# Substitutions in a minibinder against exodeoxyribonuclease 7 small subunit

The target is the exodeoxyribonuclease 7 small subunit from Propionivibrio.

Target sequence: MAKPTSSTPETTPADADIPVADLSFEVALSELERLVRTMEEEQLPLETAIAAYRRGSELLGHCQQLLKEAEHKVQALENGILRDLDAPHGETR

Starting minibinder sequence: SLVERVRELLELVERGESPRRVFAEIFDLAAASESDEDARAAFREVFRFAYGSPRPFLPLAAIAVFARKALDLGGNERLLRLIRQGHEDVLNE

Structure prediction before any mutation:
Amino acid sequence: MAKPTSSTPETTPADADIPVADLSFEVALSELERLVRTMEEEQLPLETAIAAYRRGSELLGHCQQLLKEAEHKVQALENGILRDLDAPHGETR
Amino acid sequence: SLVERVRELLELVERGESPRRVFAEIFDLAAASESDEDARAAFREVFRFAYGSPRPFLPLAAIAVFARKALDLGGNERLLRLIRQGHEDVLNE
Repeated sequence: MAKPTSSTPETTPADADIPVADLSFEVALSELERLVRTMEEEQLPLETAIAAYRRGSELLGHCQQLLKEAEHKVQALENGILRDLDAPHGETR
Repeated sequence: SLVERVRELLELVERGESPRRVFAEIFDLAAASESDEDARAAFREVFRFAYGSPRPFLPLAAIAVFARKALDLGGNERLLRLIRQGHEDVLNE
């Protein structure tokens, strides 16, 4: 049984310690959603709000890059399939 | 026009409506549009509004809502691309 719970406790108040670039898209998106919810629903002390904004800006940039990568993956698969379907008749219309 | 409707919805955020709920409604309008130009413009209007606001979480919220909803609609490549392009349109202004 390797470290069954060691990764979980470190995600709460120490989220700023996890490099944003190491987060998967789903994890980064989920963290961004949670941060936004907290910032919208709570009045944060000034220092906490500044830290949340910095973390959120990093998550924003990371999610933008991952969104671009996800778009390319889906587009490449569709292009491969569509090329096979479209190639015989692509110029006839 | 879709953009005029989007601007009316964004005024609700200024009046205190939840940004996440308003952005979700705008996503639904943009996703229902068959015009890529109109949908891209709708996303662009949201990002222009968000980056122009003094509230620092609004761009984060727009990305989180749009990305989540596009993925929940089956990872729609068209919508992911239009969201990214609308966002880039504002960043390049």

All structures and binding outcomes described here come from computation rather than experiment.

## Trial 1. S18->R/V46->A

Binder loop residue S18 hydrogen-bonds to target E40, while V46, in binder helix 3, has no stable target contact. For S18->R/V46->A, the model expects binding to rise, and the variant becomes the running best. R18 only grazes target E40 and E41, and A46 stays off the interface. A positive charge near these glutamates may help, but neither substitution can be credited separately.

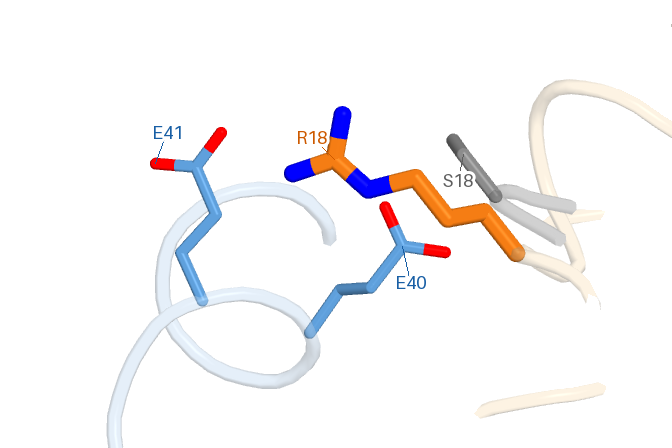
S18->R beside target E40 and E41, with the old side chain gray, the new one orange and target residues blue. These views use one predicted model apiece and draw its polar contacts as dashes; the text goes by what most predictions agree on, which may be fewer bonds.

## Trial 2. L60->F

Binder L60, in helix 4, lies against target L32, Y53, G56 and L60. L60->F is a predicted gain for binding and is carried forward. F60 keeps those partners and adds target M39 and S57. In this design, the ring probably covers more of the largely nonpolar surface around target G56, where the absence of a side chain leaves room.

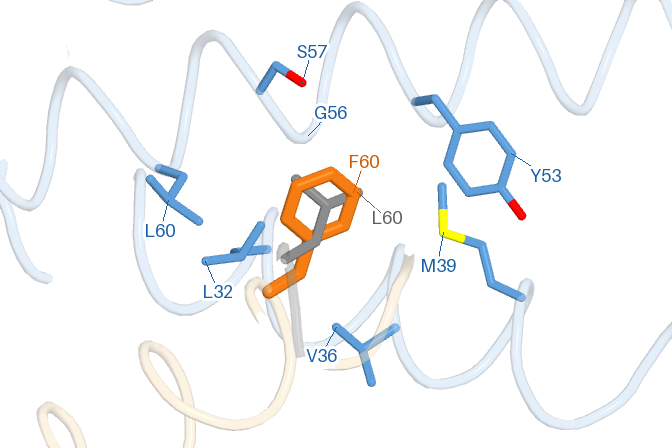
L60->F among target L32, M39, Y53, G56, S57 and L60.

## Trial 3. Y51->L/F57->M

Binder Y51, in helix 3, brushes target L60, and F57, in helix 4, rests on target V36, M39 and E40. The Y51->L/F57->M variant may well bind less tightly than the running best, by prediction, and is discarded. L51 makes no lasting contact, M57 loses target V36, and binder H87 loses target L60. Sparser packing from either substitution could be responsible.

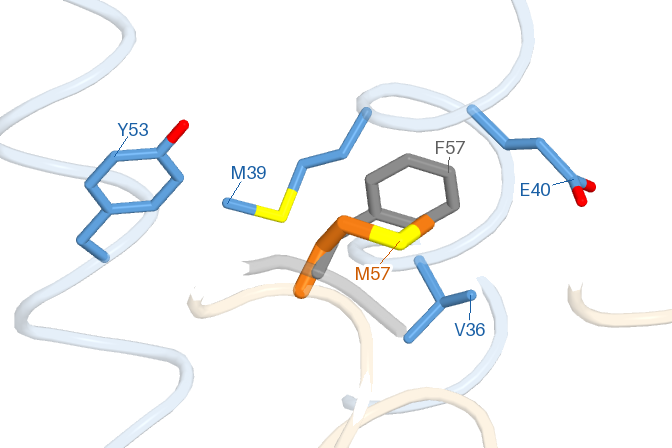
F57->M with target V36, M39, E40 and Y53.

## Trial 4. F57->D

Here binder F57, which contacts target V36, M39 and E40, changes alone. For F57->D, the model expects binding to fall, so F57 stays. D57 packs only against target M39 and places a negative charge near target E40. Both lost nonpolar surface and charge repulsion probably contribute.

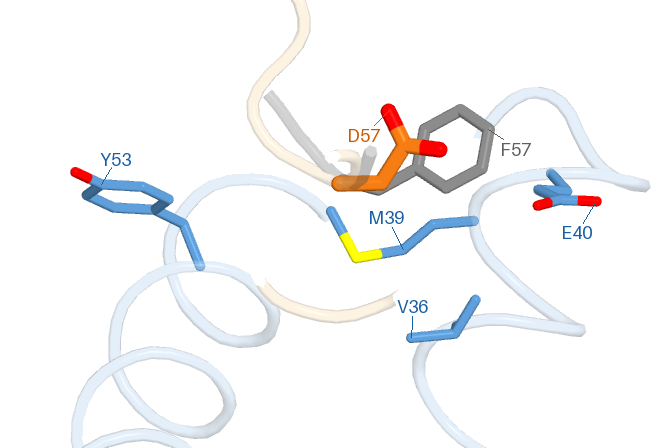
F57->D with target V36, M39, E40 and Y53.

## Trial 5. A61->Q/E77->Y

Binder A61, in helix 4, sits against target V36, while E77, in helix 5, only just reaches target E71. A61->Q/E77->Y is computed to be about binding-neutral and is not kept. Q61 adds a hydrogen bond to target E40, and Y77 lies on target E71 and V74. Binder F57 gains target Y53 but loses V36 and E40, and binder R20 also loses target V36, so gains and losses may cancel.

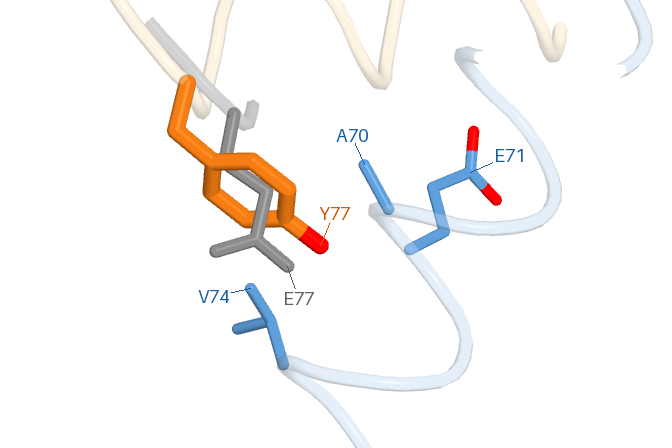
E77->Y near target A70, E71 and V74.

## Trial 6. R20->W/L71->F

Binder R20, in helix 2, touches target V36 and forms a salt bridge with target E40. Binder L71, in helix 4, meets target F25. By prediction, the R20->W/L71->F variant may well bind far less tightly than the running best, and it is dropped. The model cannot place it reliably on the target. The missing positive charge or crowding by either ring is a possible cause.

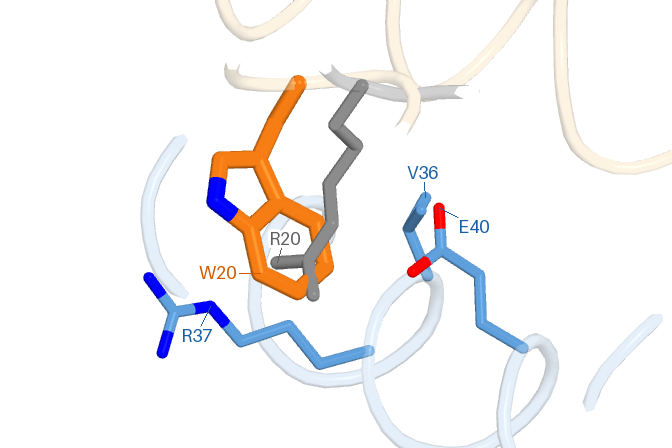
R20->W with target V36, R37 and E40.

## Trial 7. F60->K/R68->F

Binder F60 covers the patch around target G56. Binder R68, also in helix 4, leans on target L29, hydrogen-bonds to target S30 and pairs with target E33. For F60->K/R68->F, the model expects binding to fall sharply, and the running best stands. No dependable binding geometry emerges. The pair would put a charge on a nonpolar patch and remove a salt bridge, and either could be costly.

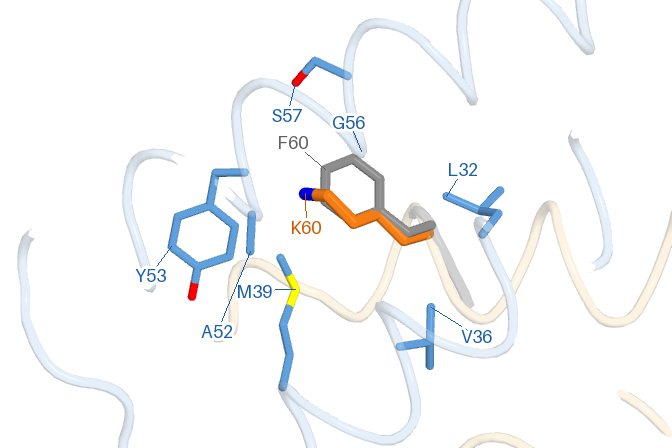
F60->K, superimposed on the earlier design's pose, among target L32, M39, Y53, G56 and S57.

## Trial 8. E25->R

Binder E25, in helix 2, has no persistent contact with the target. E25->R is a modelled gain for binding and joins the running best. R25 is also out of contact, but binder R18 now forms a salt bridge with target E41. The benefit is presumably indirect, perhaps because a more positive binder better complements the acidic target surface.

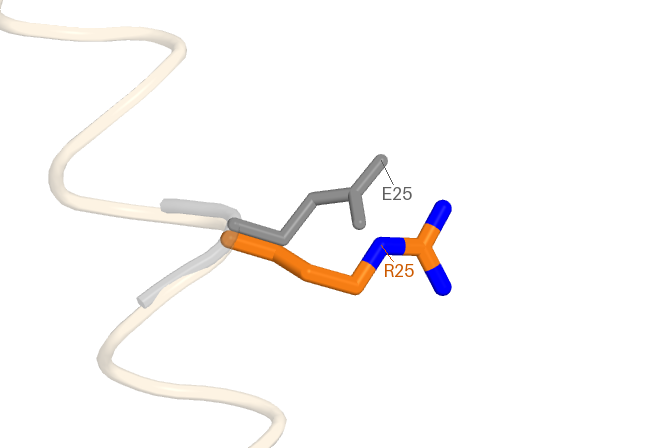
E25->R, with no target residue near enough to be drawn.

## Trial 9. F57->L

In the running best, binder F57 lies against target M39 and E40. Taken alone, F57->L may well weaken predicted binding, and it is not retained. L57 touches target V36, M39 and E40, and new hydrogen bonds link binder R20 to target E40 and binder E88 to target Q64. These contacts do not explain the loss, although the substitutions tried here together suggest a preference for a flat aromatic ring.

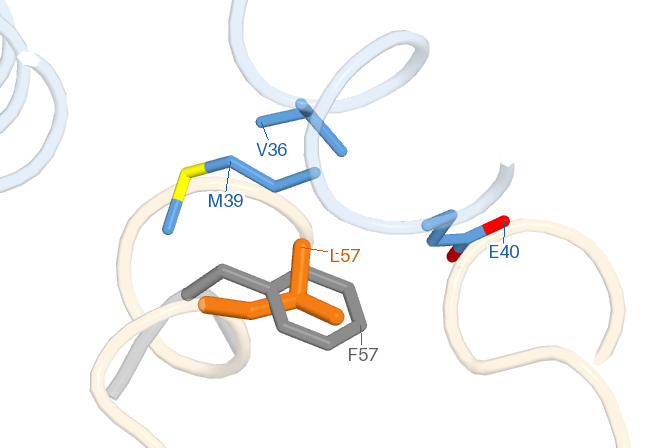
F57->L with target V36, M39 and E40.

## Trial 10. I63->F

Binder I63, in helix 4, contacts target L32 and L60. For I63->F, the model expects binding to rise substantially, and the variant becomes the running best. F63 gives up target L32, keeps L60 and reaches F25, C63 and L67, while binder A64 loses target E33. The larger ring appears to fill a hydrophobic pocket between target helices that isoleucine only partly occupies.

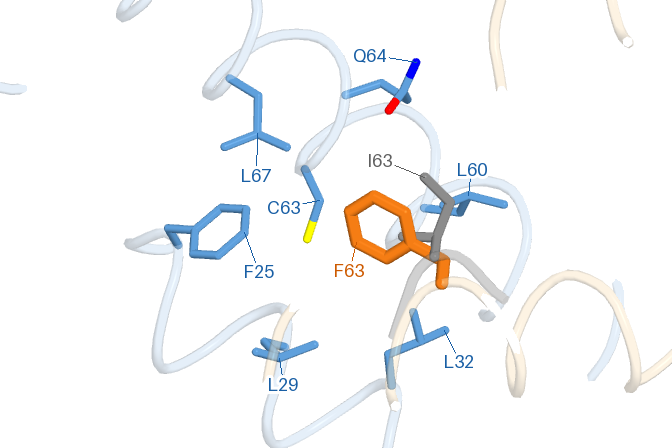
I63->F among target F25, L32, L60, C63 and L67.

## Trial 11. L80->F/H87->E

In binder helix 5, L80 touches target L67, while H87 rests on target L60 and Q64 and hydrogen-bonds to the latter. L80->F/H87->E is roughly binding-neutral in the model and is not adopted. F80 adds target F25, and E87 keeps the hydrogen bond but loses target L60. Binder P19 and R20 gain contacts with target E40, whereas binder R84 loses some with target Q64 and E71, so the changes may offset one another.

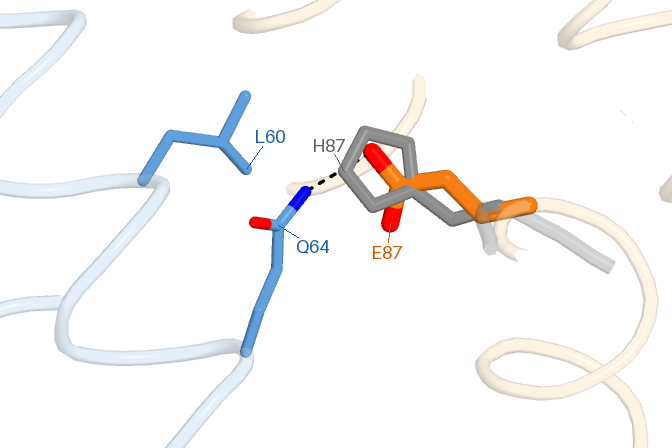
H87->E beside target L60 and Q64.

## Trial 12. R20->Q/E88->N

Binder R20 forms salt bridges with target E40 and E41 but also lies against the like-charged target R37. Binder E88, in helix 5, pairs with target K68. The R20->Q/E88->N variant is predicted to bind about as tightly as the running best, which stays. Q20 hydrogen-bonds to target E40, and N88 skims target Q64. Relief of repulsion and a new salt bridge from binder R18 to target E40 may compensate for the lost ion pairs.

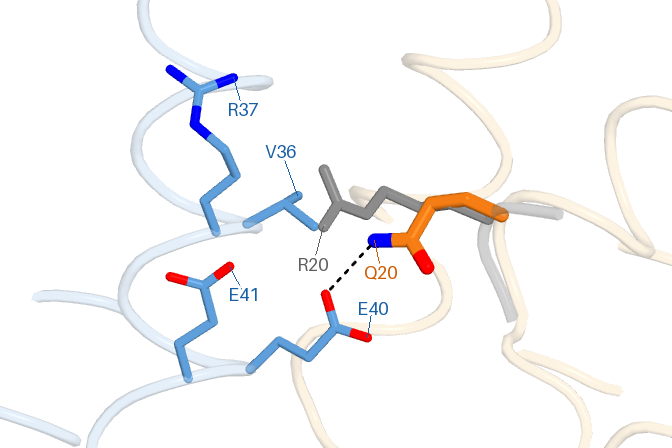
R20->Q with target V36, R37, E40 and E41.

## Trial 13. F63->Y

Binder F63 sits among target F25, L60, C63 and L67. For F63->Y, the model expects binding to hold, and F63 is retained. Y63 keeps target L60 and C63, loses F25 and L67, and both touches and hydrogen-bonds to target Q64. With the ring preserved, the polar contact plausibly makes up for reduced hydrophobic packing.

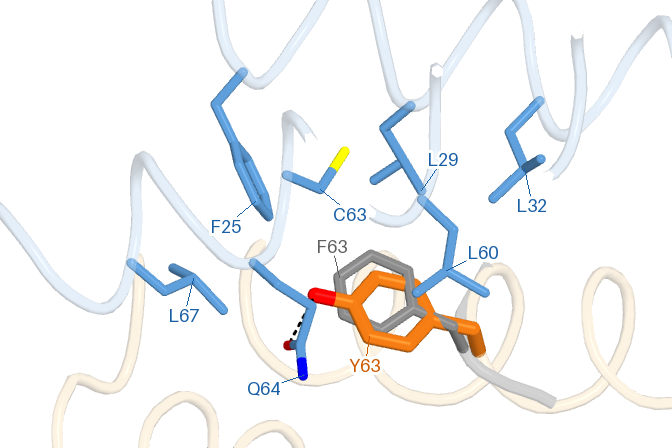
F63->Y among target F25, L60, C63, Q64 and L67.

## Trial 14. F60->L/E77->Q

Binder F60 spans target L32, M39, Y53, G56, S57 and L60, while binder E77 grazes target V74. F60->L/E77->Q is predicted to be about binding-neutral and is set aside. The restored leucine touches only target L32, G56 and L60, and Q77 has no stable contact. Binder F63 gains target L32, and binder P19 and R20 settle against target E40. This repacking, or E77->Q itself, may explain why reversing trial 2 has no clear cost.

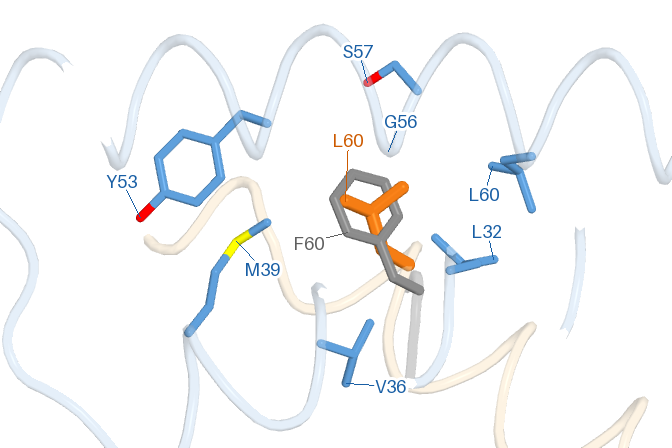
F60->L among target L32, M39, Y53, G56, S57 and L60.

## Trial 15. R81->K

Binder R81, in helix 5, lies against target E71. Taken alone, the R81->K variant is expected to bind about as tightly as the running best, and it is not carried forward. K81 makes the same contact, which suggests that either long, positive side chain serves here.

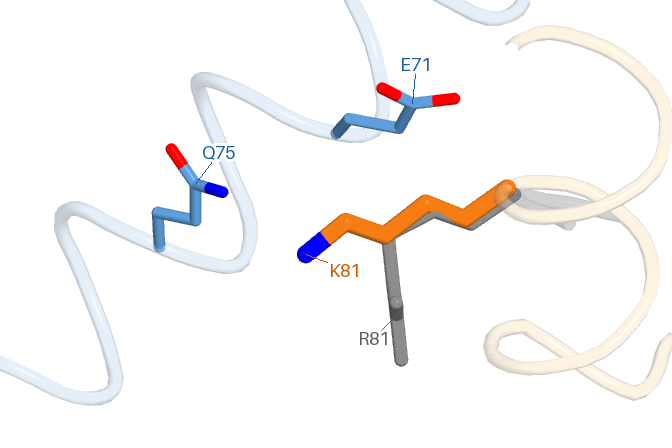
R81->K near target E71 and Q75.

## Trial 16. A30->V

Binder A30, in helix 2, makes no consistent target contact. For A30->V, the model expects binding to hold, and A30 stays. V30 likewise remains off the interface, the likely reason that little changes. Elsewhere, binder R20 gains packing against target E40 and binder F63 loses target F25.

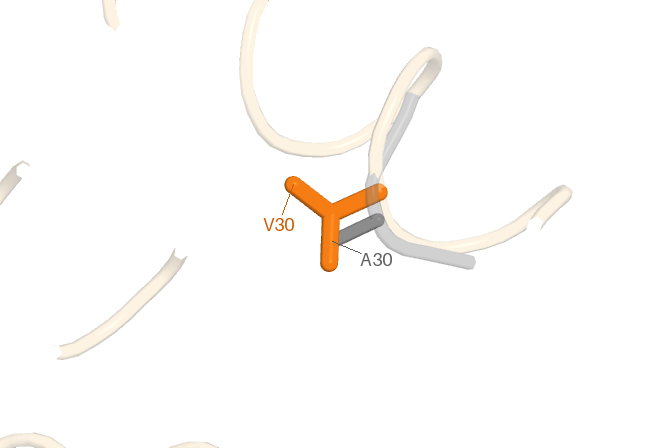
A30->V, with no target residue within drawing range.

## Trial 17. F63->N

Binder F63 occupies the pocket formed by target F25, L60, C63 and L67. F63->N is a large predicted loss for binding and is rejected. N63 keeps only target L60 from that pocket and hydrogen-bonds to target Q64, while binder R84 and H87 lose contacts with target Q64 and L60, respectively. Tyrosine also bonds to Q64 but is tolerated, so the missing hydrophobic bulk is the probable cause.

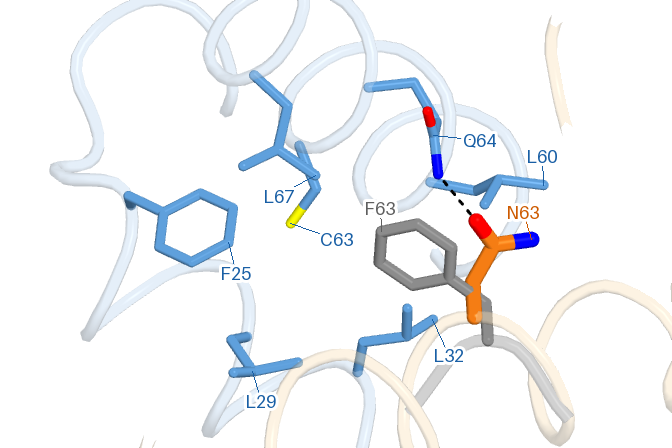
F63->N among target F25, L60, C63, Q64 and L67.

## Final design and target preferences

The overall best design comes from trial 10. It carries S18->R/E25->R/V46->A/L60->F/I63->F and is predicted to bind far better than the starting design, with a confidently modelled interface.

Final sequence: SLVERVRELLELVERGERPRRVFARIFDLAAASESDEDARAAFREAFRFAYGSPRPFLPFAAFAVFARKALDLGGNERLLRLIRQGHEDVLNE

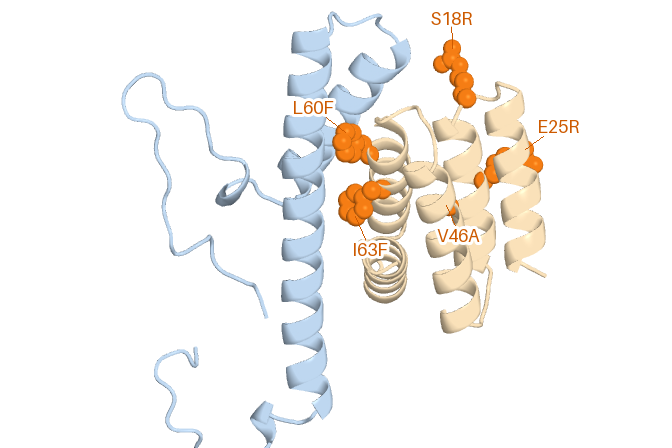
The final complex, with the target pale blue, the binder pale orange and side chains that differ from the start as orange spheres.

The predictions favor a hydrophobic face on binder helix 4. Position 63 gives the largest gain and does best with an aromatic ring, phenylalanine or tyrosine, against target L60 and C63. Position 57 prefers phenylalanine beside target M39. Position 60 suits a nonpolar side chain over target G56, where phenylalanine helps initially, although leucine performs comparably alongside binder F63 and Q77. Binder A61, A64, A67 and L71 complete this face.

Around it, the favored design places positive side chains near target glutamates: binder R20 near E40 and E41, binder R68 near E26 and E33, and binder R84 near E71. Arginine at binder position 25 also helps without direct contact. The periphery appears more tolerant, since the variants tried in helix 5, one of which includes R20->Q, leave predicted binding about unchanged.

The predictions argue against aspartate or leucine at binder position 57 and a small polar residue such as asparagine at 63. They also disfavor Y51->L/F57->M and, more strongly, R20->W/L71->F and F60->K/R68->F, although the share of each substitution in these pairs is unresolved.